Student: The target is a HEPN domain-containing protein from Archaea: MLVVALEELNSALQYLLKAKEKLENGGSASLELWFARAKLEVFLAKLSLKHGLEEAAIPKFRGKVDLNSEFMKKLIEELGFTAEAYRSGRFEDAFRIGWHVREALTKLL

The starting minibinder is: SNKEKLKKLLDEVAKENGDDIELWNEVYEAAVKYLSDSELEKLVKEIKQAIKEGKTEDVFALAISMLGQKGNKEVYKEIKKLVKKRN

The two are predicted to dock like this:
Amino acid sequence: MLVVALEELNSALQYLLKAKEKLENGGSASLELWFARAKLEVFLAKLSLKHGLEEAAIPKFRGKVDLNSEFMKKLIEELGFTAEAYRSGRFEDAFRIGWHVREALTKLL
Amino acid sequence: SNKEKLKKLLDEVAKENGDDIELWNEVYEAAVKYLSDSELEKLVKEIKQAIKEGKTEDVFALAISMLGQKGNKEVYKEIKKLVKKRN
């Protein structure tokens, strides 16, 4: 349980990078997006369990989503901020930013 | 049935990964409890594709993701329970 969750977050990032590449090439990114959210879900669950963070405290996602490479770039940048916050011990920030990305992916799927 | 197909696939994954069968039985029970038949069908399809691509290590995350799509507090509590048990 106390395993560092960064591996899952990095995996989510790699799936988003692949999704971006596939969309740039006119291909389907459905599987990559599904895996990206899956890994992010596990990361957030581990963070919640270890640091007592609650998803219910996070404001409801209201952002616009687009299934294109530009939007993937935005999500990748946000997971980068998630990783930075995590490495810096700002776990509440990492959880909030990461949950926002999870919600955007849910809306895309 | 999709329940039977899912059970067979999860047993196969548990064997291939060398995982605790009790964990995978709990994954199965959660999926049957919370997912509609159409959602179970989609999960079966995604797991088959993951196995075909040699990504059986990601099947747990796929199951968690499908449960997470439900978006309710009861299901998210189950997700945390399963994640805790895996570690």
């Amino acid at each position: 349980m106390l395993v560092v969750a960064l591996e899952e977050l990095n995996s989510a990032l790699q799936y988003l990078l692949k999704a971006k590449e596939k969309l740039e090439n006119g291909g389907s990114a459905s599987l990559e997006l599904w895996f990206a959210r899956a890994k992010l879900e596990v990361f957030l669950a581990k963070l919640s369990l270890k640091h007592g963070l609650e998803e219910a405290a996070i404001p409801k996602f209201r952002g616009k989503v687009d299934l294109n490479s530009e939007f993937m770039k935005k999500l990748i940048e946000e997971l980068g901020f998630t990783a930075e916050a995590y490495r810096s011990g700002r776990f509440e920030d990492a959880f909030r930013i990461g949950w926002h990305v999870r919600e955007a992916l849910t809306k895309l799927l | 049935s999709n329940k039977e197909k899912l059970k067979k696939l999860l047993d196969e994954v548990a064997k291939e990964n060398g995982d605790d069968i009790e964990l995978w039985n709990e994954v199965y029970e959660a999926a049957v409890k919370y997912l509609s038949d159409s959602e179970l069908e989609k999960l079966v399809k995604e797991i088959k594709q993951a196995i075909k691509e040699g990504k059986t290590e990601d099947v747990f995350a796929l199951a968690i993701s499908m449960l997470g799509q439900k978006g309710n507090k009861e299901v998210y509590k189950e997700i945390k329970k399963l994640v805790k048990k895996r570690n």

Tutor: All the structures and binding outcomes here are computational estimates, and none has been measured.

Student: What verdict would you give the binder changes E46K and K80P?

Tutor: Unfavourable; predicted binding goes down sharply. In binder helix 5, Lys80 hydrogen-bonds to the target's Ser48 and forms salt bridges with its Glu54 and Glu55. Proline keeps only the contact with target Leu49 and may distort the helix. In helix 3, the new Lys46 gains contacts with target Ser30 and Trp34, so proline is the likelier cause, though the two changes aren't separated.

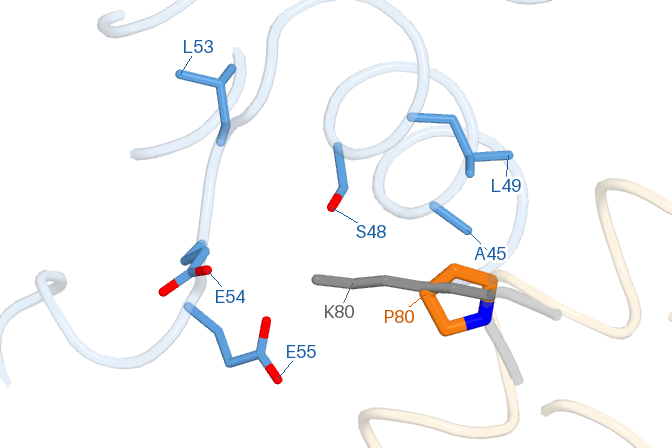
K80P near target Ser48, Leu49, Glu54 and Glu55, with the old side chain gray, the new one orange and target residues blue. Dashes in these pictures mark polar contacts in a single prediction; the text counts only contacts that most of the models share.

Student: Assuming a variant with A50F, L62K and K80H were built, would it beat the starting design?

Tutor: Probably not; it is predicted to fall far short. No reliable bound arrangement emerges, so there are no new contacts to compare. Plausibly, a charge is unwelcome where binder Leu62 lies against target Trp34 and Phe35, but any of the three changes could contribute.

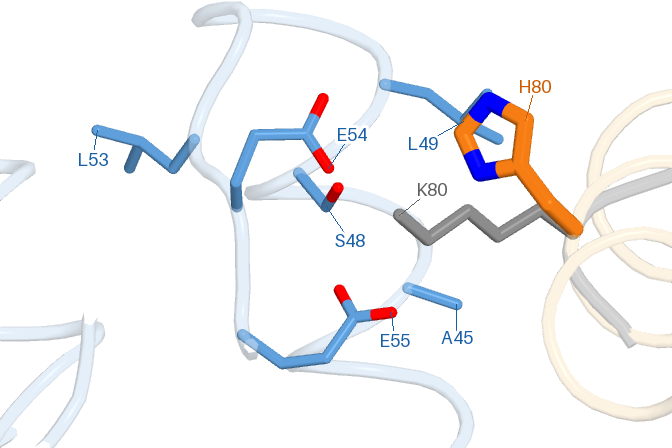
K80H, laid onto the earlier design's pose, near target Ser48, Leu49, Glu54 and Glu55.

Student: Is the combination of K42L, S65N and N87H harmful or helpful?

Tutor: Harmful, the prediction suggests. In binder helix 4, Asn65 keeps serine's hydrogen bonds to target Arg37 and adds one to the backbone of target Trp34. However, binder positions 42 and 87 lose their faint contacts, and binder Asp58 loses its hydrogen bond to target Tyr15. The larger asparagine may shift how the helix sits.

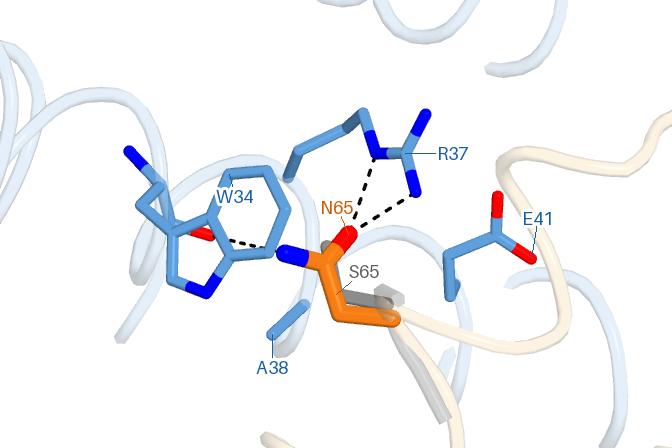
S65N beside target Trp34, Arg37 and Ala38.

Student: Would the K84E variant bind more weakly than the starting design, or more strongly?

Tutor: Probably neither; they are predicted to be roughly equal. Lysine and glutamate both just graze target Leu49 from helix 5, which may be why reversing the charge matters so little. The starting design stays.

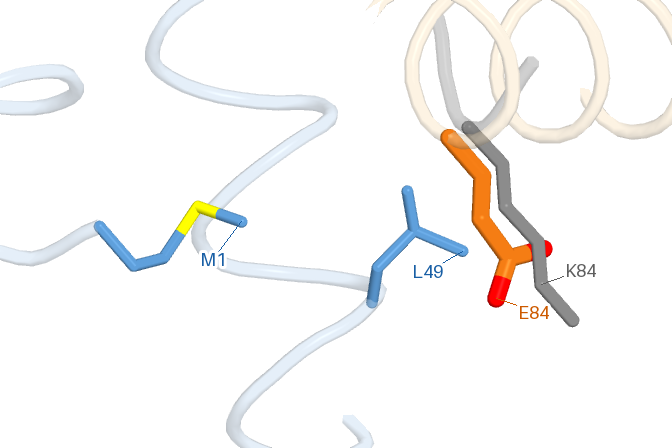
K84E near target Met1 and Leu49.

Student: What is your verdict on D58E with Q69M?

Tutor: Favourable; predicted binding goes up, and both helix 4 changes carry forward. Binder Glu58 keeps the hydrogen bond to target Tyr15 and the salt bridge to target Lys39, while its longer chain also rests against that tyrosine. Binder Met69 gives up glutamine's hydrogen bond to target Arg37 but lies against the target's Trp34, Arg37 and Thr106. Either gain in packing could explain the result.

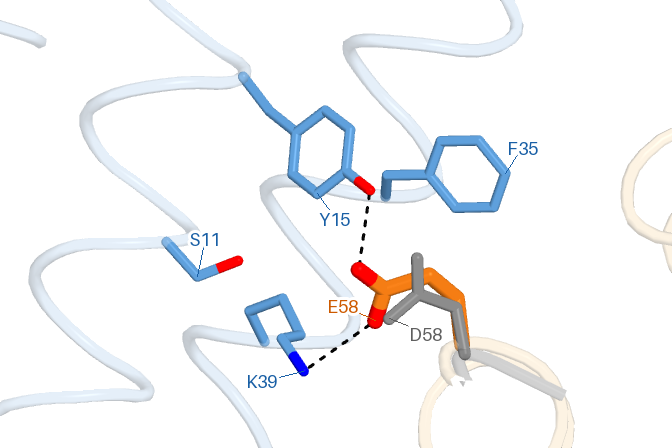
D58E among target Tyr15, Phe35 and Lys39.

Student: If Y76K and K80R were made together, would they beat the best design so far?

Tutor: Probably not; expected binding is much weaker. Binder Arg80 keeps lysine's links to target Ser48 and Glu55. Binder Lys76 gains a salt bridge to that glutamate but loses tyrosine's contact with target Trp99. I infer that another charge pair may be a poor substitute for aromatic packing, though arginine's bulk could also matter.

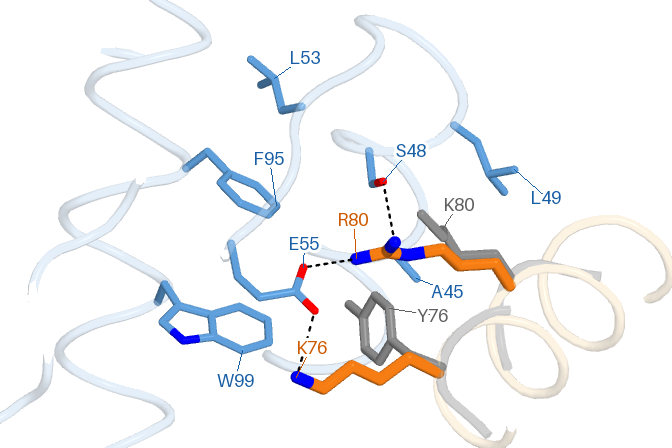
Y76K and K80R near target Ser48, Glu55 and Trp99.

Student: Are E46N, E53Q and R86A together harmful or helpful?

Tutor: Very helpful, by the prediction, and all three are kept. In binder helix 3, Asn46 stays against target Trp34 without glutamate's hydrogen bond, and Gln53 settles onto target Leu31, which glutamate only brushes. Binder Leu62 also regains contact with target Trp34, while position 86 has no lasting contact either way. Removing two negative charges beside a hydrophobic patch may help, but no single change can take the credit.

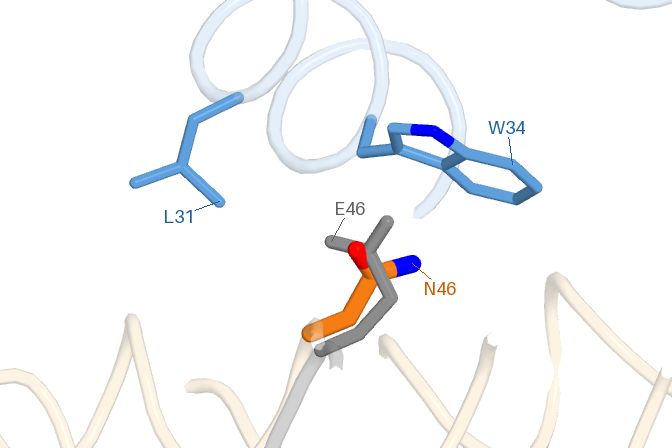
E46N beside target Leu31 and Trp34.

Student: Would a variant with A50W, K55I and I79L bind more weakly or more strongly?

Tutor: Much more weakly, as modelled. Binder Trp50 meets target Phe35 as alanine does, but the loop's Ile55 loses lysine's contact with that ring. Binder Leu79 reaches target Glu41, yet binder Asn46 and Gln53 come away from target Trp34 and Leu31. The bulky tryptophan may push helix 3 outward.

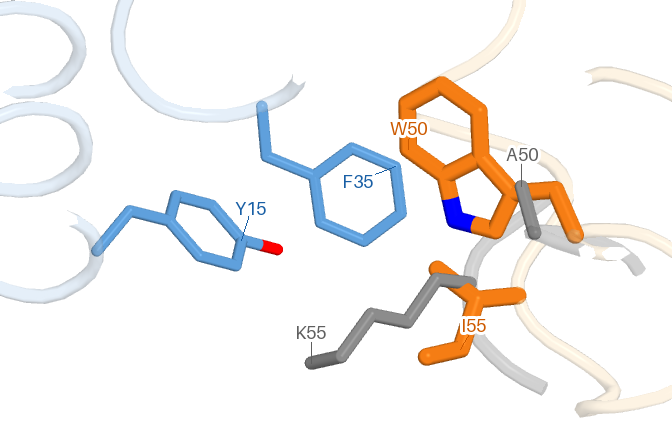
A50W and K55I near target Tyr15 and Phe35.

Student: What verdict would you give A50M alone?

Tutor: Unfavourable; computed binding drops steeply. Methionine still touches target Phe35, but the binder's Asn46 loses target Trp34, and its Gln49 and Gln53 lose target Leu31. This isolates position 50 and suggests that alanine's small size lets the rest of helix 3 lie close.

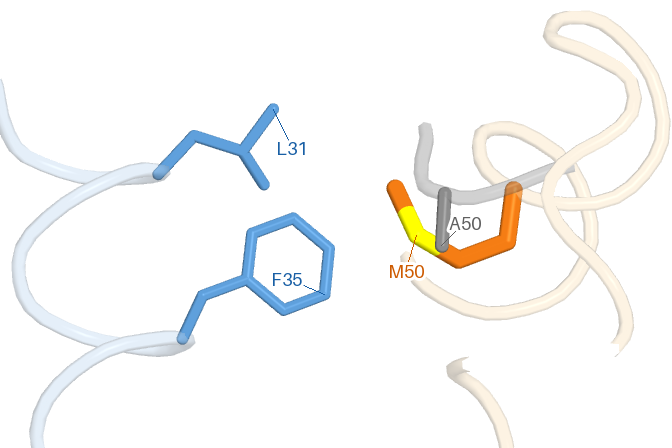
A50M beside target Leu31 and Phe35.

Student: Assuming A50F, A61V and K80Y were built in, would that beat the best design so far?

Tutor: Probably not; it is predicted to be far worse, with no dependable docked structure to explain why. Enlarging the binder alanines that face target Phe35 and Ala38 may crowd the interface, and binder Tyr80 lacks the charge for lysine's salt bridge to target Glu55.

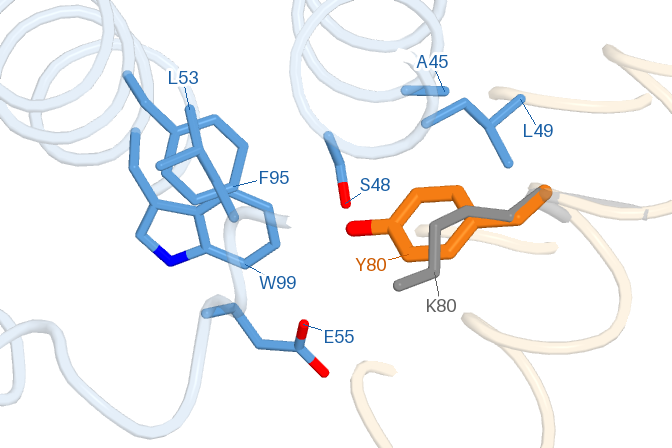
K80Y near target Ser48, Leu49 and Glu55.

Student: Is combining K55Q, I64V and S65E harmful or helpful?

Tutor: Very harmful, according to the prediction. Each new residue gains something: binder Gln55 hydrogen-bonds to target Tyr15, binder Val64 reaches target Val42, and binder Glu65 swaps serine's hydrogen bonds to target Arg37 for a salt bridge. But the binder's Leu62, Met66 and Met69 all lose target Trp34, and that hydrophobic packing seems to be worth more.

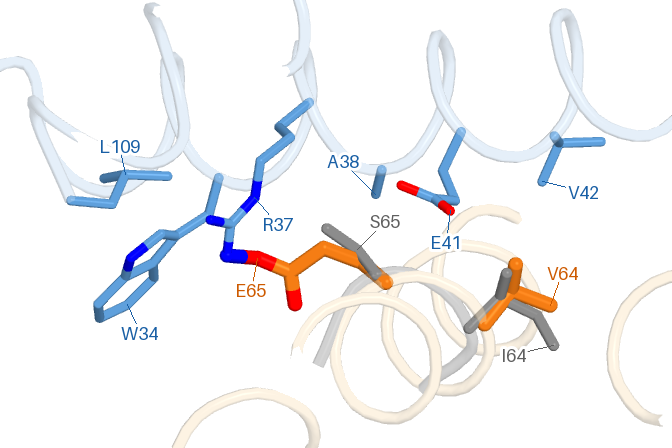
S65E and I64V near target Trp34, Arg37, Glu41 and Val42.

Student: Would L62V, I64V and S65Q make binding weaker or stronger?

Tutor: Far weaker is the expectation. The shorter binder residues each give up a partner: Val62 loses target Trp34, and Val64 exchanges target Glu41 for target Val42. Binder Gln65 hydrogen-bonds to the backbone of target Trp34 rather than to target Arg37, and binder Met66 leaves that tryptophan. Together, the changes probably spoil the fit of helix 4.

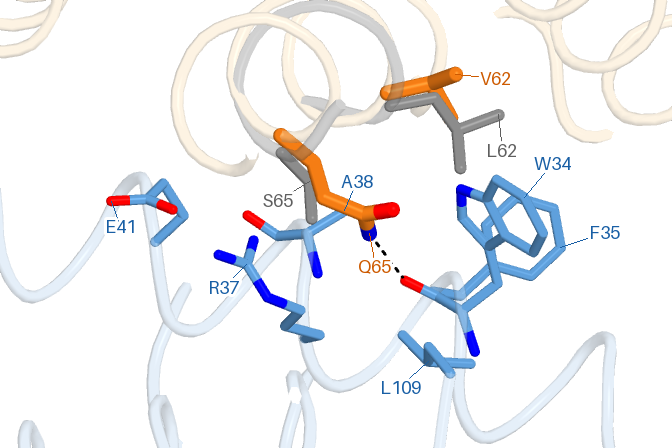
S65Q and L62V beside target Trp34, Phe35 and Arg37.

Student: How would you judge I21P, E39D and N72D?

Tutor: Neutral; predicted binding is flat, and they aren't kept. These binder positions lie in helix 2, helix 3 and a loop, and none consistently touches the target before or after.

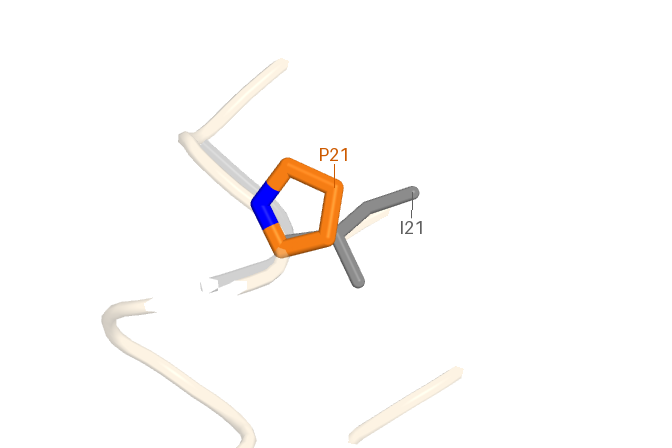
I21P, with no target residue close enough to be drawn.

Student: If the A50I variant were built, would it beat the best design so far?

Tutor: Probably not; its modelled binding falls far short. Isoleucine keeps alanine's contact with target Phe35, but binder Gln53 loses target Leu31. As with methionine, a hydrophobic side chain suits the aromatic neighbour chemically, yet there seems to be too little room.

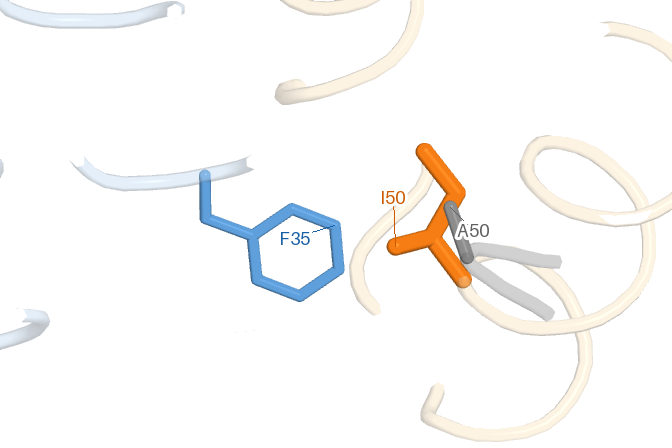
A50I beside target Phe35.

Student: Is I79V harmful or helpful?

Tutor: Helpful, going by the prediction, so it carries forward. Valine is one carbon smaller than isoleucine, and both only skim target Ala45 from helix 5. The contacts don't explain the gain.

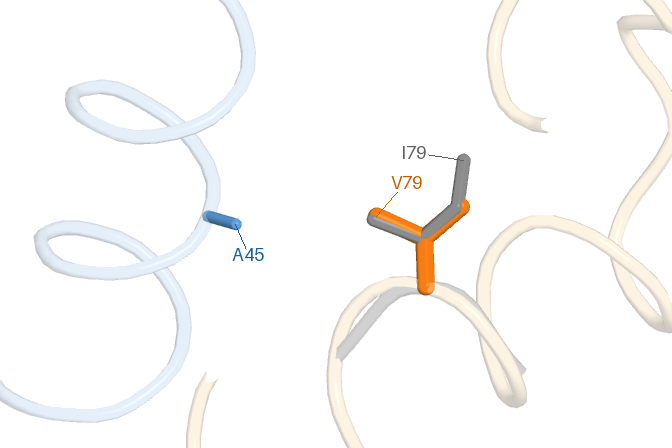
I79V near target Ala45.

Student: Would S65D with K84E bind more weakly than the best design so far, or more strongly?

Tutor: Much more weakly, as computed. Binder Asp65 replaces serine's hydrogen bonds to target Arg37 with a salt bridge. Meanwhile, binder Leu62 and Met66 lose target Trp34, and binder Gln49 loses target Leu31. K84E is neutral alone in the starting design and still just grazes target Leu49, so S65D is the likely cause.

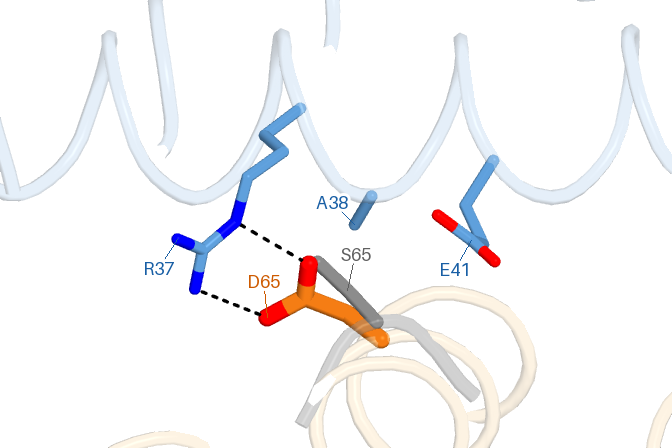
S65D beside target Arg37, Ala38 and Glu41.

Student: What verdict does N87L get?

Tutor: Neutral; expected binding holds level, and asparagine stays. At the binder's tail, leucine trades a hydrogen bond to target Lys46 for packing against the target's Met1 and Lys46, apparently an even exchange.

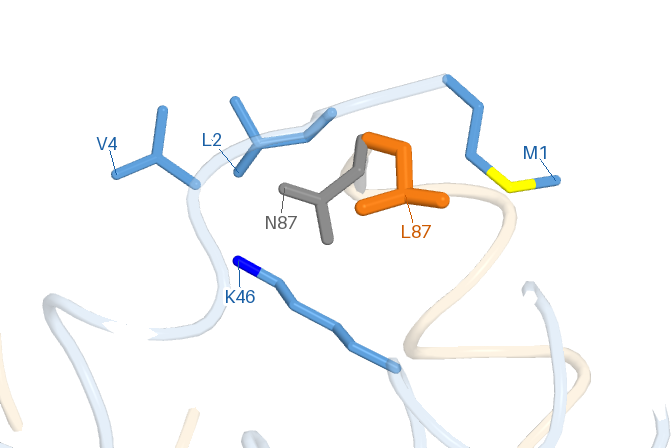
N87L near target Met1 and Lys46.

Student: Assuming a variant with Q49I, S65Q and K80T were built, would it beat the best design so far?

Tutor: Probably not; it is predicted to trail by a wide margin. Binder Ile49 keeps the contact with target Leu31, but the short Thr80 loses lysine's hydrogen bond to target Ser48 and scarcely reaches target Leu49. Binder Gln65 retains its side-chain hydrogen bond to target Arg37 but not the backbone one, while binder Leu62 and Ile64 lose target Trp34 and Glu41. Crowding at 65 and lost reach at 80 may both contribute.

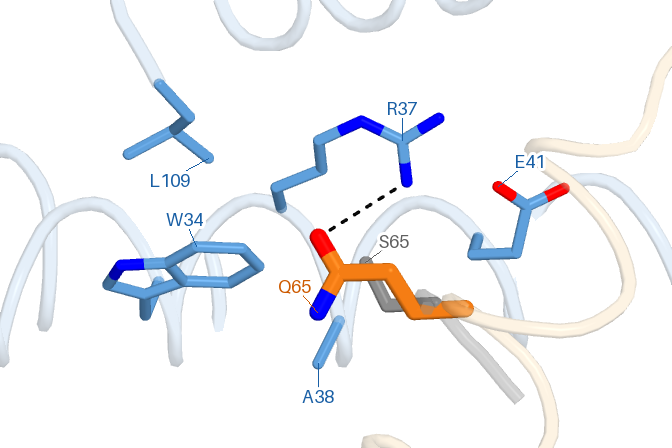
S65Q among target Trp34, Arg37, Ala38 and Glu41.

Student: Which design is best overall?

Tutor: The one carrying E46N, E53Q, D58E, Q69M, I79V and R86A. It is predicted to bind far better than the start, with a confidently modelled interface. Its sequence is: SNKEKLKKLLDEVAKENGDDIELWNEVYEAAVKYLSDSELEKLVKNIKQAIKQGKTEEVFALAISMLGMKGNKEVYKEVKKLVKKAN

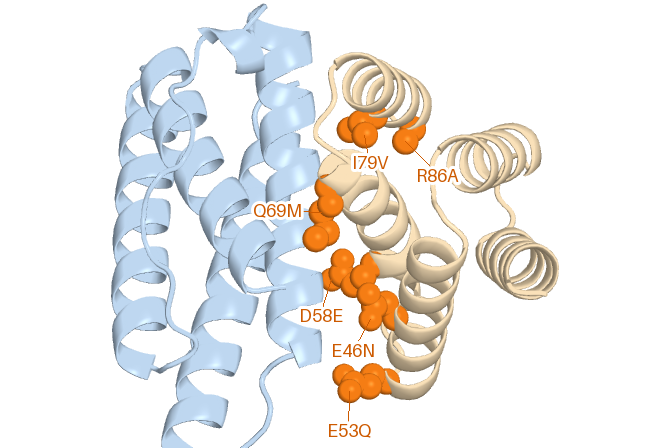
The whole final complex, with the target pale blue, the binder pale orange and side chains that differ from the start as orange spheres.

Student: So what does this target want from a binder?

Tutor: The predictions favour close packing around the target's Leu31, Trp34 and Phe35. The binder supplies hydrophobic Leu62, Met66 and Met69, neutral Asn46, Gln49 and Gln53, and a small Ala50. Along helix 4, they also favour glutamate at 58 for target Tyr15 and Lys39, and a compact serine at 65 for target Arg37. In helix 5, aromatic Tyr76 meets target Trp99, and the long Lys80 reaches target Ser48 and Leu49. Most of these preferences are inferred from combined changes, with Ala50 and the unexplained Val79 the most directly supported.

The predictions argue against enlarging binder position 50, putting larger or acidic residues at 65, or replacing Leu62, Tyr76 or Lys80. Avoid trading away the packing around target Trp34 for a new salt bridge or hydrogen bond.